Design review of a nanobody against a Yersinia YqcC-like protein

The surface covered by the modelled nanobody was a patch of helices and adjoining loops on the YqcC-like domain-containing protein of the Yersinia pseudotuberculosis complex. It mixed aromatic and aliphatic side chains with prolines and polar or charged residues.

Target sequence: MKVPVSGNFWVESIIMSTENKVRQSLQDIEFAMRETDLWQTVPPEAEAFESNEPFSIDTMAAEQWLQWVFLPRMYALLELNGPFPTRFAITPYFEEALSGDGRPDYSALLAQLRCLDDLLNKESE

Starting nanobody sequence: QLQLVESGGGLVQAGGSMRLSCAASRNVFNYDVGWHRQAPGKQRELVAKIVLDVTIYADSVKGRFTISRDNTKNTVYLQMNSLKVEDTAVYYCAAYDYTRDLEYWGQGTQVTVSS

The predicted pose of the binder on its target:
């Protein structure tokens, strides 16, 4: 942990820790998607990106929106050193969208999504 | 082929206000959208950007400029208040698709702020 210095010691430590936690959370989400075969190698057609609906629900499966819309935009915000979205909760959508008979157990992915929701809500406080 | 067309530029006195519009040829809700400007003899610089509903501003315009969009009209706006002579530039609308590494730019609209 960085030792305090005059002028900005806690602000720098908090910013680096929060940014690293968000980066790690996004990487953990990607890993969980790969482990359950949700990660795709071919992006959706351009028209799928033209939705005005939340989560692009009319043009993309939930996992497509996560991989091709949400994650790249979060990495773009990381490169800008924040700020990050607030009042943001994606886990309830994925809990419903990934449910169903015969589907794999997505509890690991859902846990990572909940971790991210918690991080982003703490950042806004 | 997404096309962007800026409008609303012109001549305005310092301290005045102006609203720029960027008409997109199709929906840009899932693109990062923004405004850049280029003053004579200077490099193009970011003015304002929207990423995942987060608005980002250059320090020189914070508190004076507001970026917004109307997805029902496929239009991005830049409201510019308390204009200064140093805001004089060509303003460009841009949209960026990070997933496919594609950038789209308008042809620009001139804003001239007179003292």
């Amino acid at each position: 942990m960085k030792v305090p210095v005059s002028g900005n010691f806690w602000v720098e430590s908090i910013i680096m820790s929060t940014e690293n936690k968000v980066r790690q959370s996004l990487q953990d989400i990607e890993f969980a998607m790969r482990e359950t075969d949700l990660w795709q190698t071919v992006p959706p057609e351009a028209e799928a990106f033209e939705s005005n609906e939340p989560f692009s629900i009319d043009t993309m499966a939930a996992e497509q929106w996560l991989q091709w819309v949400f994650l790249p935009r979060m990495y773009a915000l990381l490169e800008l050193n924040g700020p990050f979205p607030t009042r943001f909760a994606i886990t309830p959508y994925f809990e419903e969208a990934l449910s169903g008979d015969g589907r794999p157990d997505y509890s690991a992915l859902l846990a990572q999504l909940r971790c991210l929701d918690d991080l982003l809500n703490k950042e806004s406080e | 082929q997404l096309q962007l067309v800026e409008s609303g530029g012109g001549l305005v006195q310092a301290g005045g206000s102006m609203r720029l519009s960027c008409a997109a040829s199709r929906n840009v809700f899932n693109y990062d959208v923004g405004w850049h400007r280029q003053a004579p003899g200077k490099q193009r610089e970011l003015v304002a950007k929207i990423v995942l509903d987060v608005t980002i501003y250059a320090d020189s315009v914070k508190g004076r400029f507001t970026i917004s969009r109307d997805n029902t009209k496929n239009t991005v706006y830049l409201q510019m208040n308390s204009l200064k002579v140093e805001d004089t530039a060509v303003y460009y609308c841009a949209a960026y698709d990070y997933t496919r590494d594609l950038e789209y730019w308008g042809q620009g609209t001139q804003v001239t702020v007179s003292s």

Nothing here was measured in an experiment: the structures and the effects on binding were all predicted by computation. Residues were numbered sequentially along each chain, with no antibody numbering scheme. At each step a script edited the best design so far, called the parent sequence, and the result was compared with that parent.

Step 1. The edits were L52→F + R100→L, in the binder's CDR2 and CDR3. The starting nanobody could not be placed reliably on the target, so neither old residue had a known partner. The pair ranked lower than the parent sequence and was dropped. With a larger aromatic side chain in one loop and a positive charge removed from the other, the placement remained uncertain, and the loss could not be assigned to either edit.

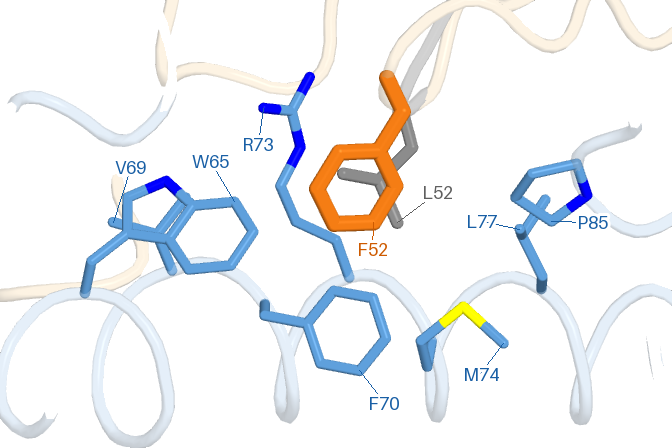
Binder edit L52→F is shown with the old side chain in gray, the new one in orange, and target residues including F70, R73, M74 and P85 in blue. Dashes in these pictures mark polar contacts in a single prediction; the text counts only contacts that most of the models share.

Step 2. D32→T replaced an acidic CDR1 residue, whose contacts were undefined, with a small neutral one. The edit was predicted to diminish binding and was not kept. Threonine can still form hydrogen bonds but cannot make a salt bridge. No dependable model of the complex emerged to show whether that difference mattered.

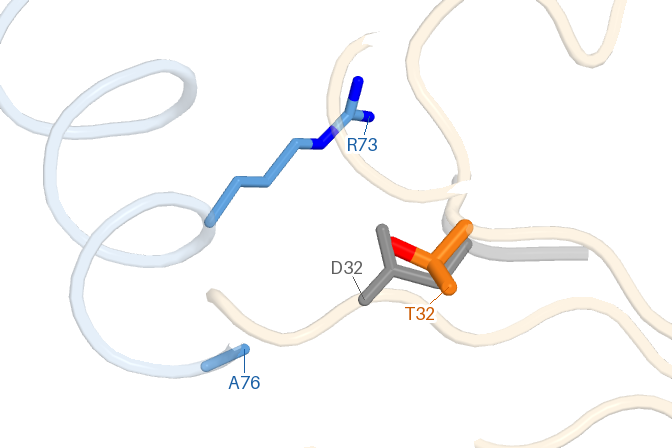
Binder edit D32→T is drawn with target R73 and A76.

Step 3. D32→P changed the same aspartate, still without an assigned partner, to proline. This variant came out behind in the prediction, and its position on the target was unresolved. Proline removes the charge and the backbone amide hydrogen while restricting the shape of the chain, and any of these could have contributed.

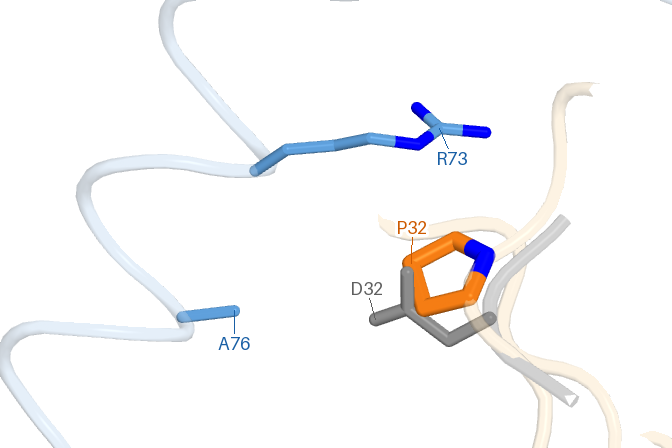
Binder edit D32→P appears beside target R73 and A76.

Step 4. I56→E put a negative charge in place of a hydrophobic CDR2 side chain with no established contacts. The design ranked lower, leaving the parent sequence unchanged. Glutamate would be costly to bury against a nonpolar surface, but the placement was too uncertain to confirm that explanation.

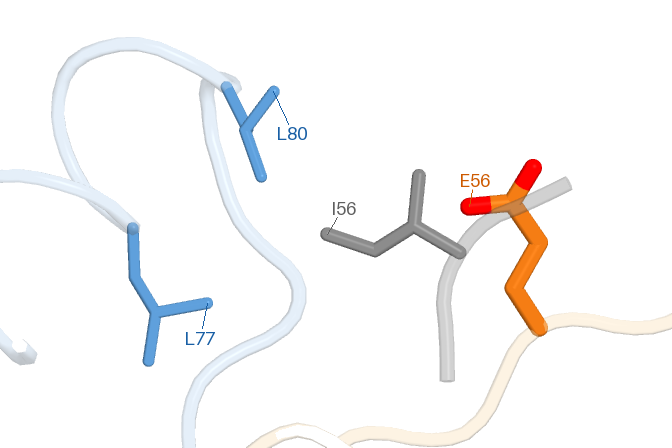
Binder edit I56→E is shown with target L77 and L80.

Step 5. V51→E introduced an acid at another hydrophobic CDR2 position, where the valine's partners were likewise unknown. Predicted binding diminished, and the edit was discarded. The variant found no trustworthy orientation on the target, so contacts offered no explanation.

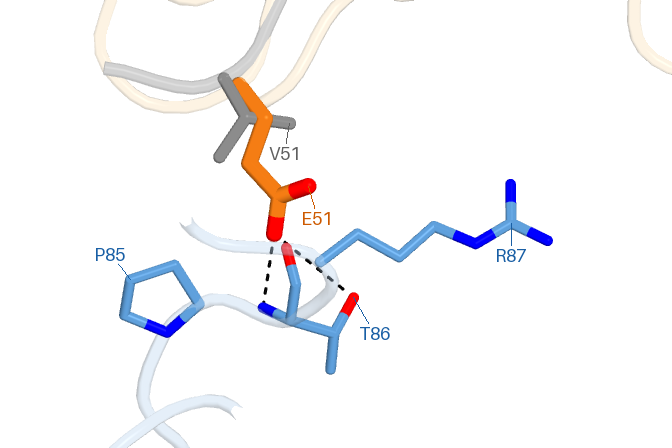
Binder edit V51→E is shown with target P85, T86 and R87, with the old binder superimposed on the new pose.

Step 6. L52→R exchanged the CDR2 leucine, which had no defined contacts, for a long, positively charged side chain. The parent sequence stayed ahead in the prediction. The variant's binding mode was unsettled, so a preference for a nonpolar residue here was only a tentative inference.

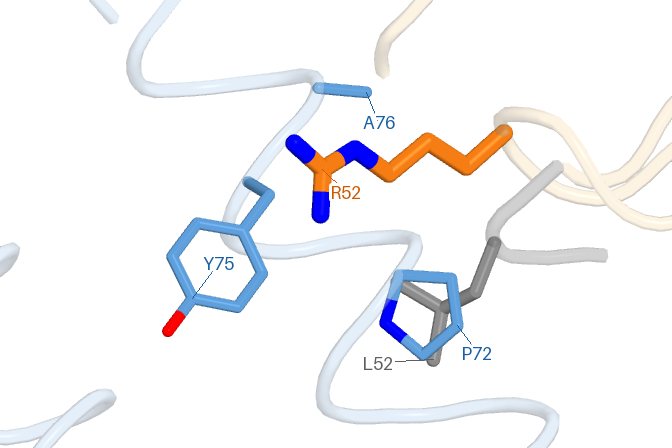
Binder edit L52→R is shown with target P72, Y75 and A76, with the old binder overlaid on the new pose.

Step 7. D32→L tested a hydrophobic replacement for the CDR1 aspartate, whose partners remained unknown. It ranked lower and yielded no reliable complex. Threonine, proline and leucine differ widely in shape, yet all had fallen behind, which suggested that the carboxylate they lacked was useful.

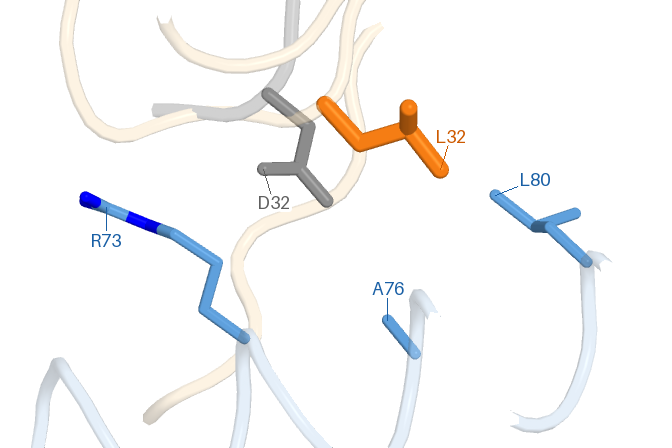
Binder edit D32→L is drawn with target R73, A76 and L80.

Step 8. Y31→F + L52→Y removed a hydroxyl from CDR1 and added an aromatic ring to CDR2, at positions with no assignable contacts. Together the edits were predicted to diminish binding, and the starting design remained the parent sequence. The interface was still ill defined, and the effects of the two edits could not be separated.

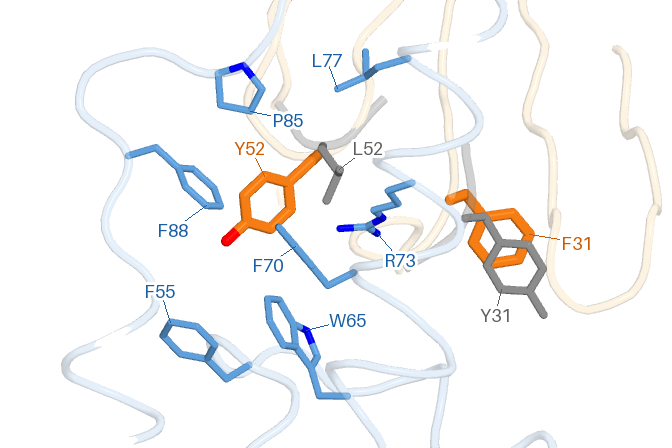
Binder edits Y31→F + L52→Y appear with target residues including W65, F70, R73, L77 and P85.

Step 9. T99→A trimmed a CDR3 threonine, also without known partners, to a methyl side chain. The design ranked far higher and became the parent sequence. The nanobody now had a credible placement, with its A99 resting against target F49 and W68. A small nonpolar residue probably fitted against these aromatic rings more easily than a branched one bearing a hydroxyl, although there was no reliable earlier structure for comparison.

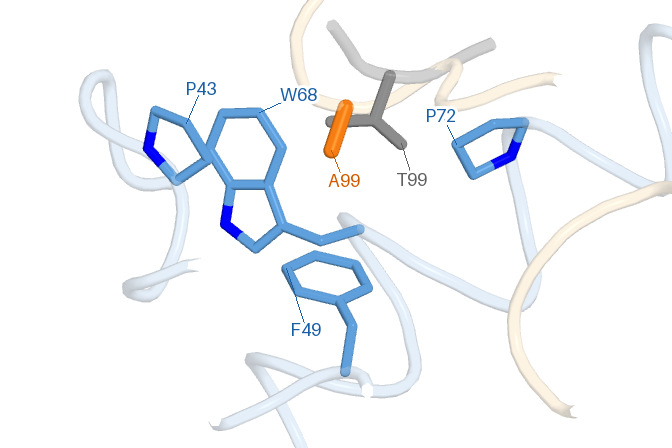
Binder edit T99→A is shown with target P43, F49, W68 and P72.

Step 10. V54→L lengthened a CDR2 side chain that lay against target L77, P83, F84 and P85. The prediction was essentially unchanged, and valine was retained. Leucine kept L77, F84 and P85 but lost P83. Elsewhere, target R73 gained a contact with binder Y98 while losing its packing with binder D32 and its hydrogen bond to the backbone of binder N30. The hydrophobic patch seemed to accept either aliphatic residue, with no reward for extra bulk.

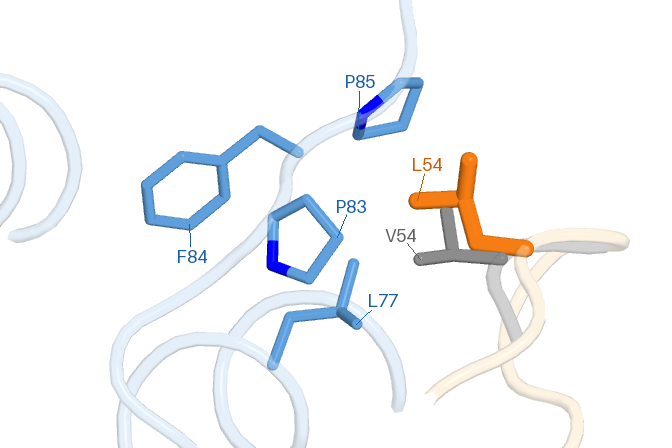
Binder edit V54→L is drawn with target L77, P83, F84 and P85.

Step 11. R100→K altered a CDR3 arginine that lay along target P43, A46 and F49 and hydrogen-bonded to the backbone of P44. The variant came out behind in the prediction and was set aside. Lysine retained only the A46 contact, and binder A99 lost touch with target W68, although binder Y98 gained target R73. Since the charge was preserved, the loss probably reflected arginine's longer reach and its flat, hydrogen-bonding end group.

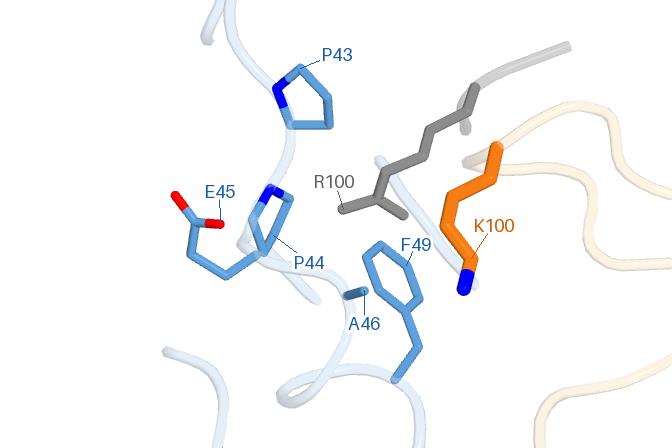
Binder edit R100→K appears with target P43, P44, E45, A46 and F49.

Step 12. R100→Q placed a neutral amide where the same arginine met target P43, A46, F49 and the P44 backbone. This edit was predicted to diminish binding, so arginine stayed. Glutamine only grazed target A46, and packing was lost between binder A99 and target W68 and between binder D32 and target R73. Like lysine, it seemed unable to span this part of the surface or support the neighboring alanine's fit.

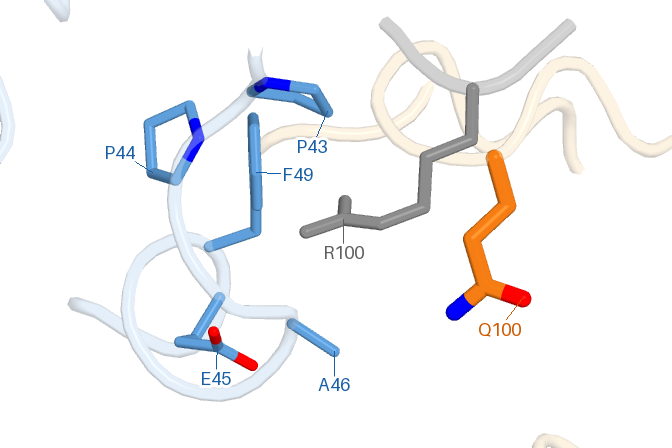
Binder edit R100→Q is shown with target P43, P44, E45, A46 and F49.

Step 13. Y31→V + L52→M changed a CDR1 tyrosine that lightly brushed target F49 and R73, and a CDR2 leucine seated against target F70, R73, M74 and P85. The pair ranked lower and was not carried forward. Methionine kept the leucine's partners, while valine made only a glancing contact with R73. Binder N27 lost its packing against target E50, and binder N30 lost both its contact with F49 and its backbone hydrogen bond to R73. These losses clustered in CDR1, suggesting that the tyrosine helped shape that loop, but neither edit was tested alone.

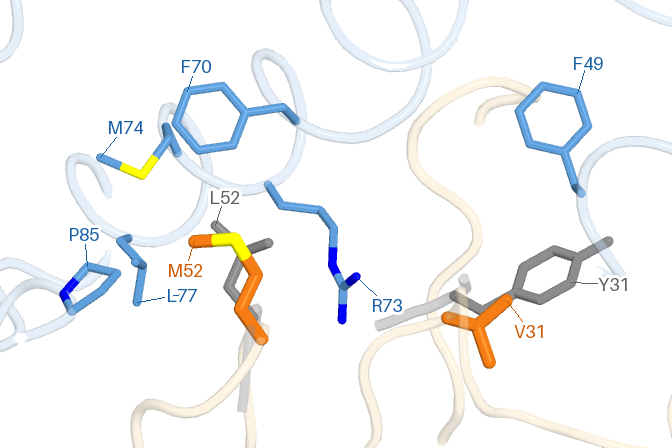
Binder edits Y31→V + L52→M are drawn with target F49, F70, R73, M74, L77 and P85.

Step 14. D97→L replaced a CDR3 aspartate that had no persistent contact with the target. The edit was predicted to boost binding and joined A99 in the parent sequence. Leucine settled against target F49, adding nonpolar surface at a ring already touched by binder A99 and R100. That gain, perhaps helped by removing a charge near the ring, apparently outweighed the losses elsewhere. These were the hydrogen bond from binder N27 to the target E50 backbone, the bond between the binder N30 backbone and target R73, and the packing of binder D32 against R73.

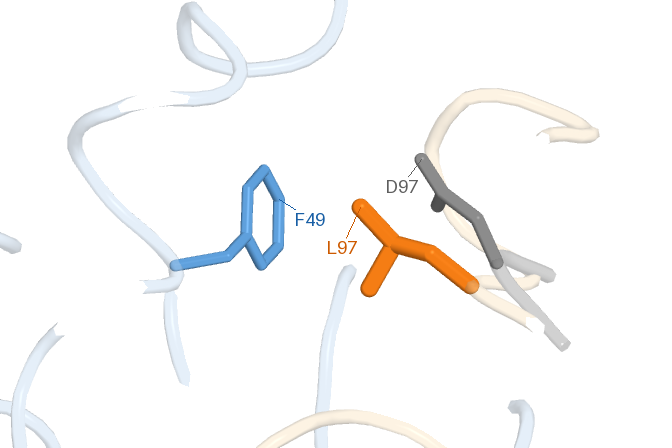
Binder edit D97→L appears beside target F49.

Step 15. R100→Y substituted an aromatic residue for the arginine that contacted target P43, A46 and F49 and bonded to the P44 backbone. The design came out ahead in the prediction and became the parent sequence. Tyrosine preserved all of those interactions and added contact with target E45 and a hydrogen bond to the A46 backbone. Taken with lysine and glutamine, which were tried before L97 was present, this suggested that the site favored a long side chain with a broad, flat group capable of hydrogen bonding. A positive charge appeared unnecessary.

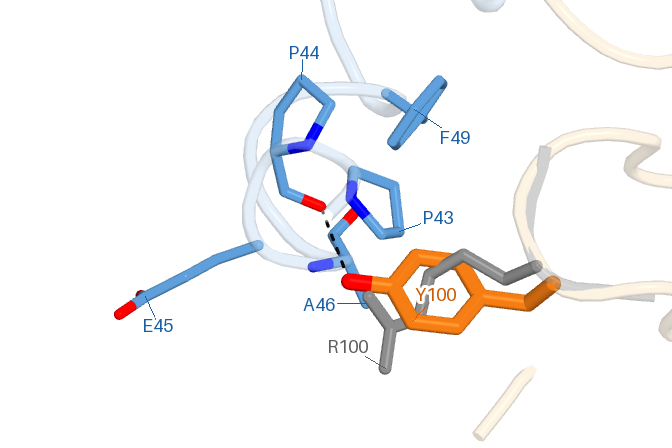
Binder edit R100→Y is shown with target P43, P44, E45, A46 and F49.

Step 16. I50→Q made a polar residue of a CDR2 isoleucine that only skimmed target R73. The variant ranked far lower and was rejected. Glutamine held no lasting contact with the target. Binder N27 lost target N52 while regaining its hydrogen bond to the E50 backbone, and binder Y100 lost target E45. These modest changes did not explain so large a drop. The isoleucine may have supported the nanobody's own loops, a role that target contacts would not reveal.

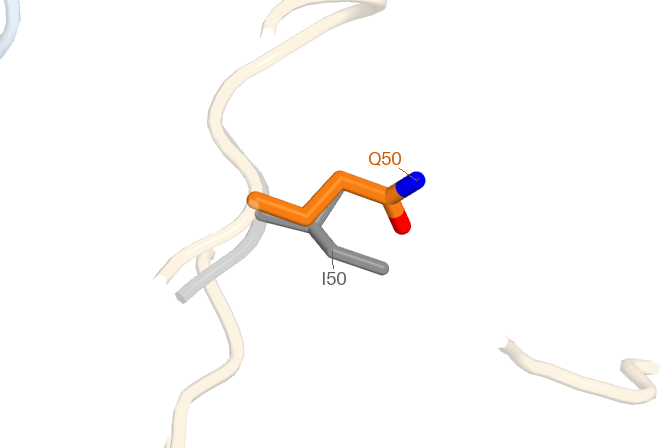
Binder edit I50→Q is shown alone, with no target residue near enough to be drawn.

Step 17. F29→L + L102→R changed a CDR1 phenylalanine, which touched target N52 and bonded through its backbone to target R73, and a CDR3 leucine with no consistent target partner. The combination ranked higher and was kept. Binder L29 preserved the phenylalanine's interactions, R102 made marginal contact with target A46, and N30 gained contact with target F49. The smaller residue may have let CDR1 settle more closely, or the arginine may have suited an exposed position near an acidic stretch of the target. Neither edit could be credited separately.

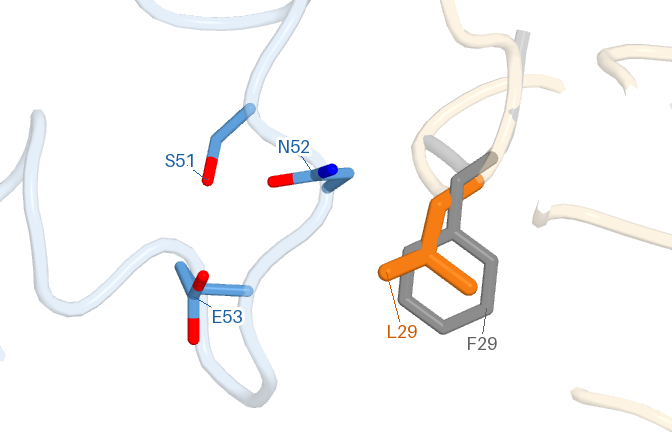
Binder edit F29→L is drawn with target S51, N52 and E53.

The best design overall came from step 17 and carried F29→L + D97→L + T99→A + R100→Y + L102→R. It ranked far higher than the starting nanobody, and its interface was predicted with confidence.

Final nanobody sequence: QLQLVESGGGLVQAGGSMRLSCAASRNVLNYDVGWHRQAPGKQRELVAKIVLDVTIYADSVKGRFTISRDNTKNTVYLQMNSLKVEDTAVYYCAAYLYAYDREYWGQGTQVTVSS

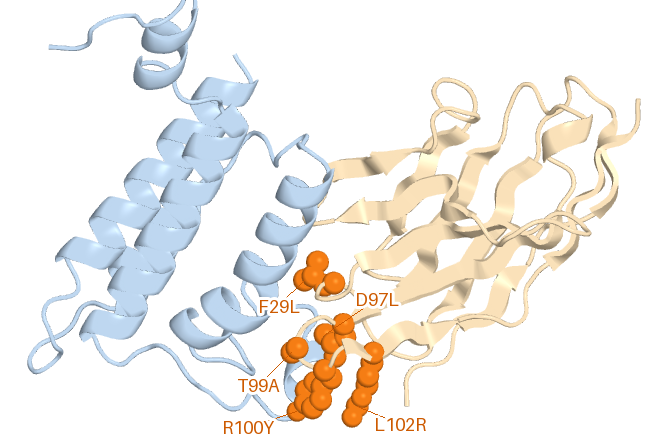
The whole final complex is shown with the target in pale blue, the binder in pale orange, and the side chains that differ from the start as orange spheres.

The predictions most clearly favored a CDR3 fitted around target F49. That meant a small alanine at binder position 99 against F49 and W68, a nonpolar leucine at 97, and a long, flat, hydrogen-bonding side chain at 100 to reach the target backbone from P44 to A46. Tyrosine served best there, followed by arginine. Beside these residues, binder Y98 covered target P72, R73 and A76, though it was never edited.

In CDR2, the predictions favored keeping aliphatic residues. Binder V51, L52, V54 and I56 together covered a largely hydrophobic target patch that included F70, M74, L77, L80 and P83 to P85, and position 54 accepted valine or leucine about equally. CDR1 supplied much of the polar recognition. In the final model, target R73 formed a salt bridge with binder D32 and hydrogen bonds with the backbones of binder L29 and Y31, consistent with the earlier preference for aspartate at 32. Binder R26 paired with target E50, binder N30 bonded to target S56, and the binder's framework R69 sat near the like charge of target R73, but no edit tested those positions.

The changes disfavored by the predictions were charged residues at binder positions 51, 52 and 56, removal of the acid at 32, lysine or glutamine at 100, and especially glutamine in place of I50. The evidence on the charged CDR2 edits and on position 32 came from designs without a reliable placement, so its structural reading was less secure. Aromatic residues or methionine at 52 and replacements for Y31 fell behind only in paired edits, which left L52 and Y31 as the better-supported choices.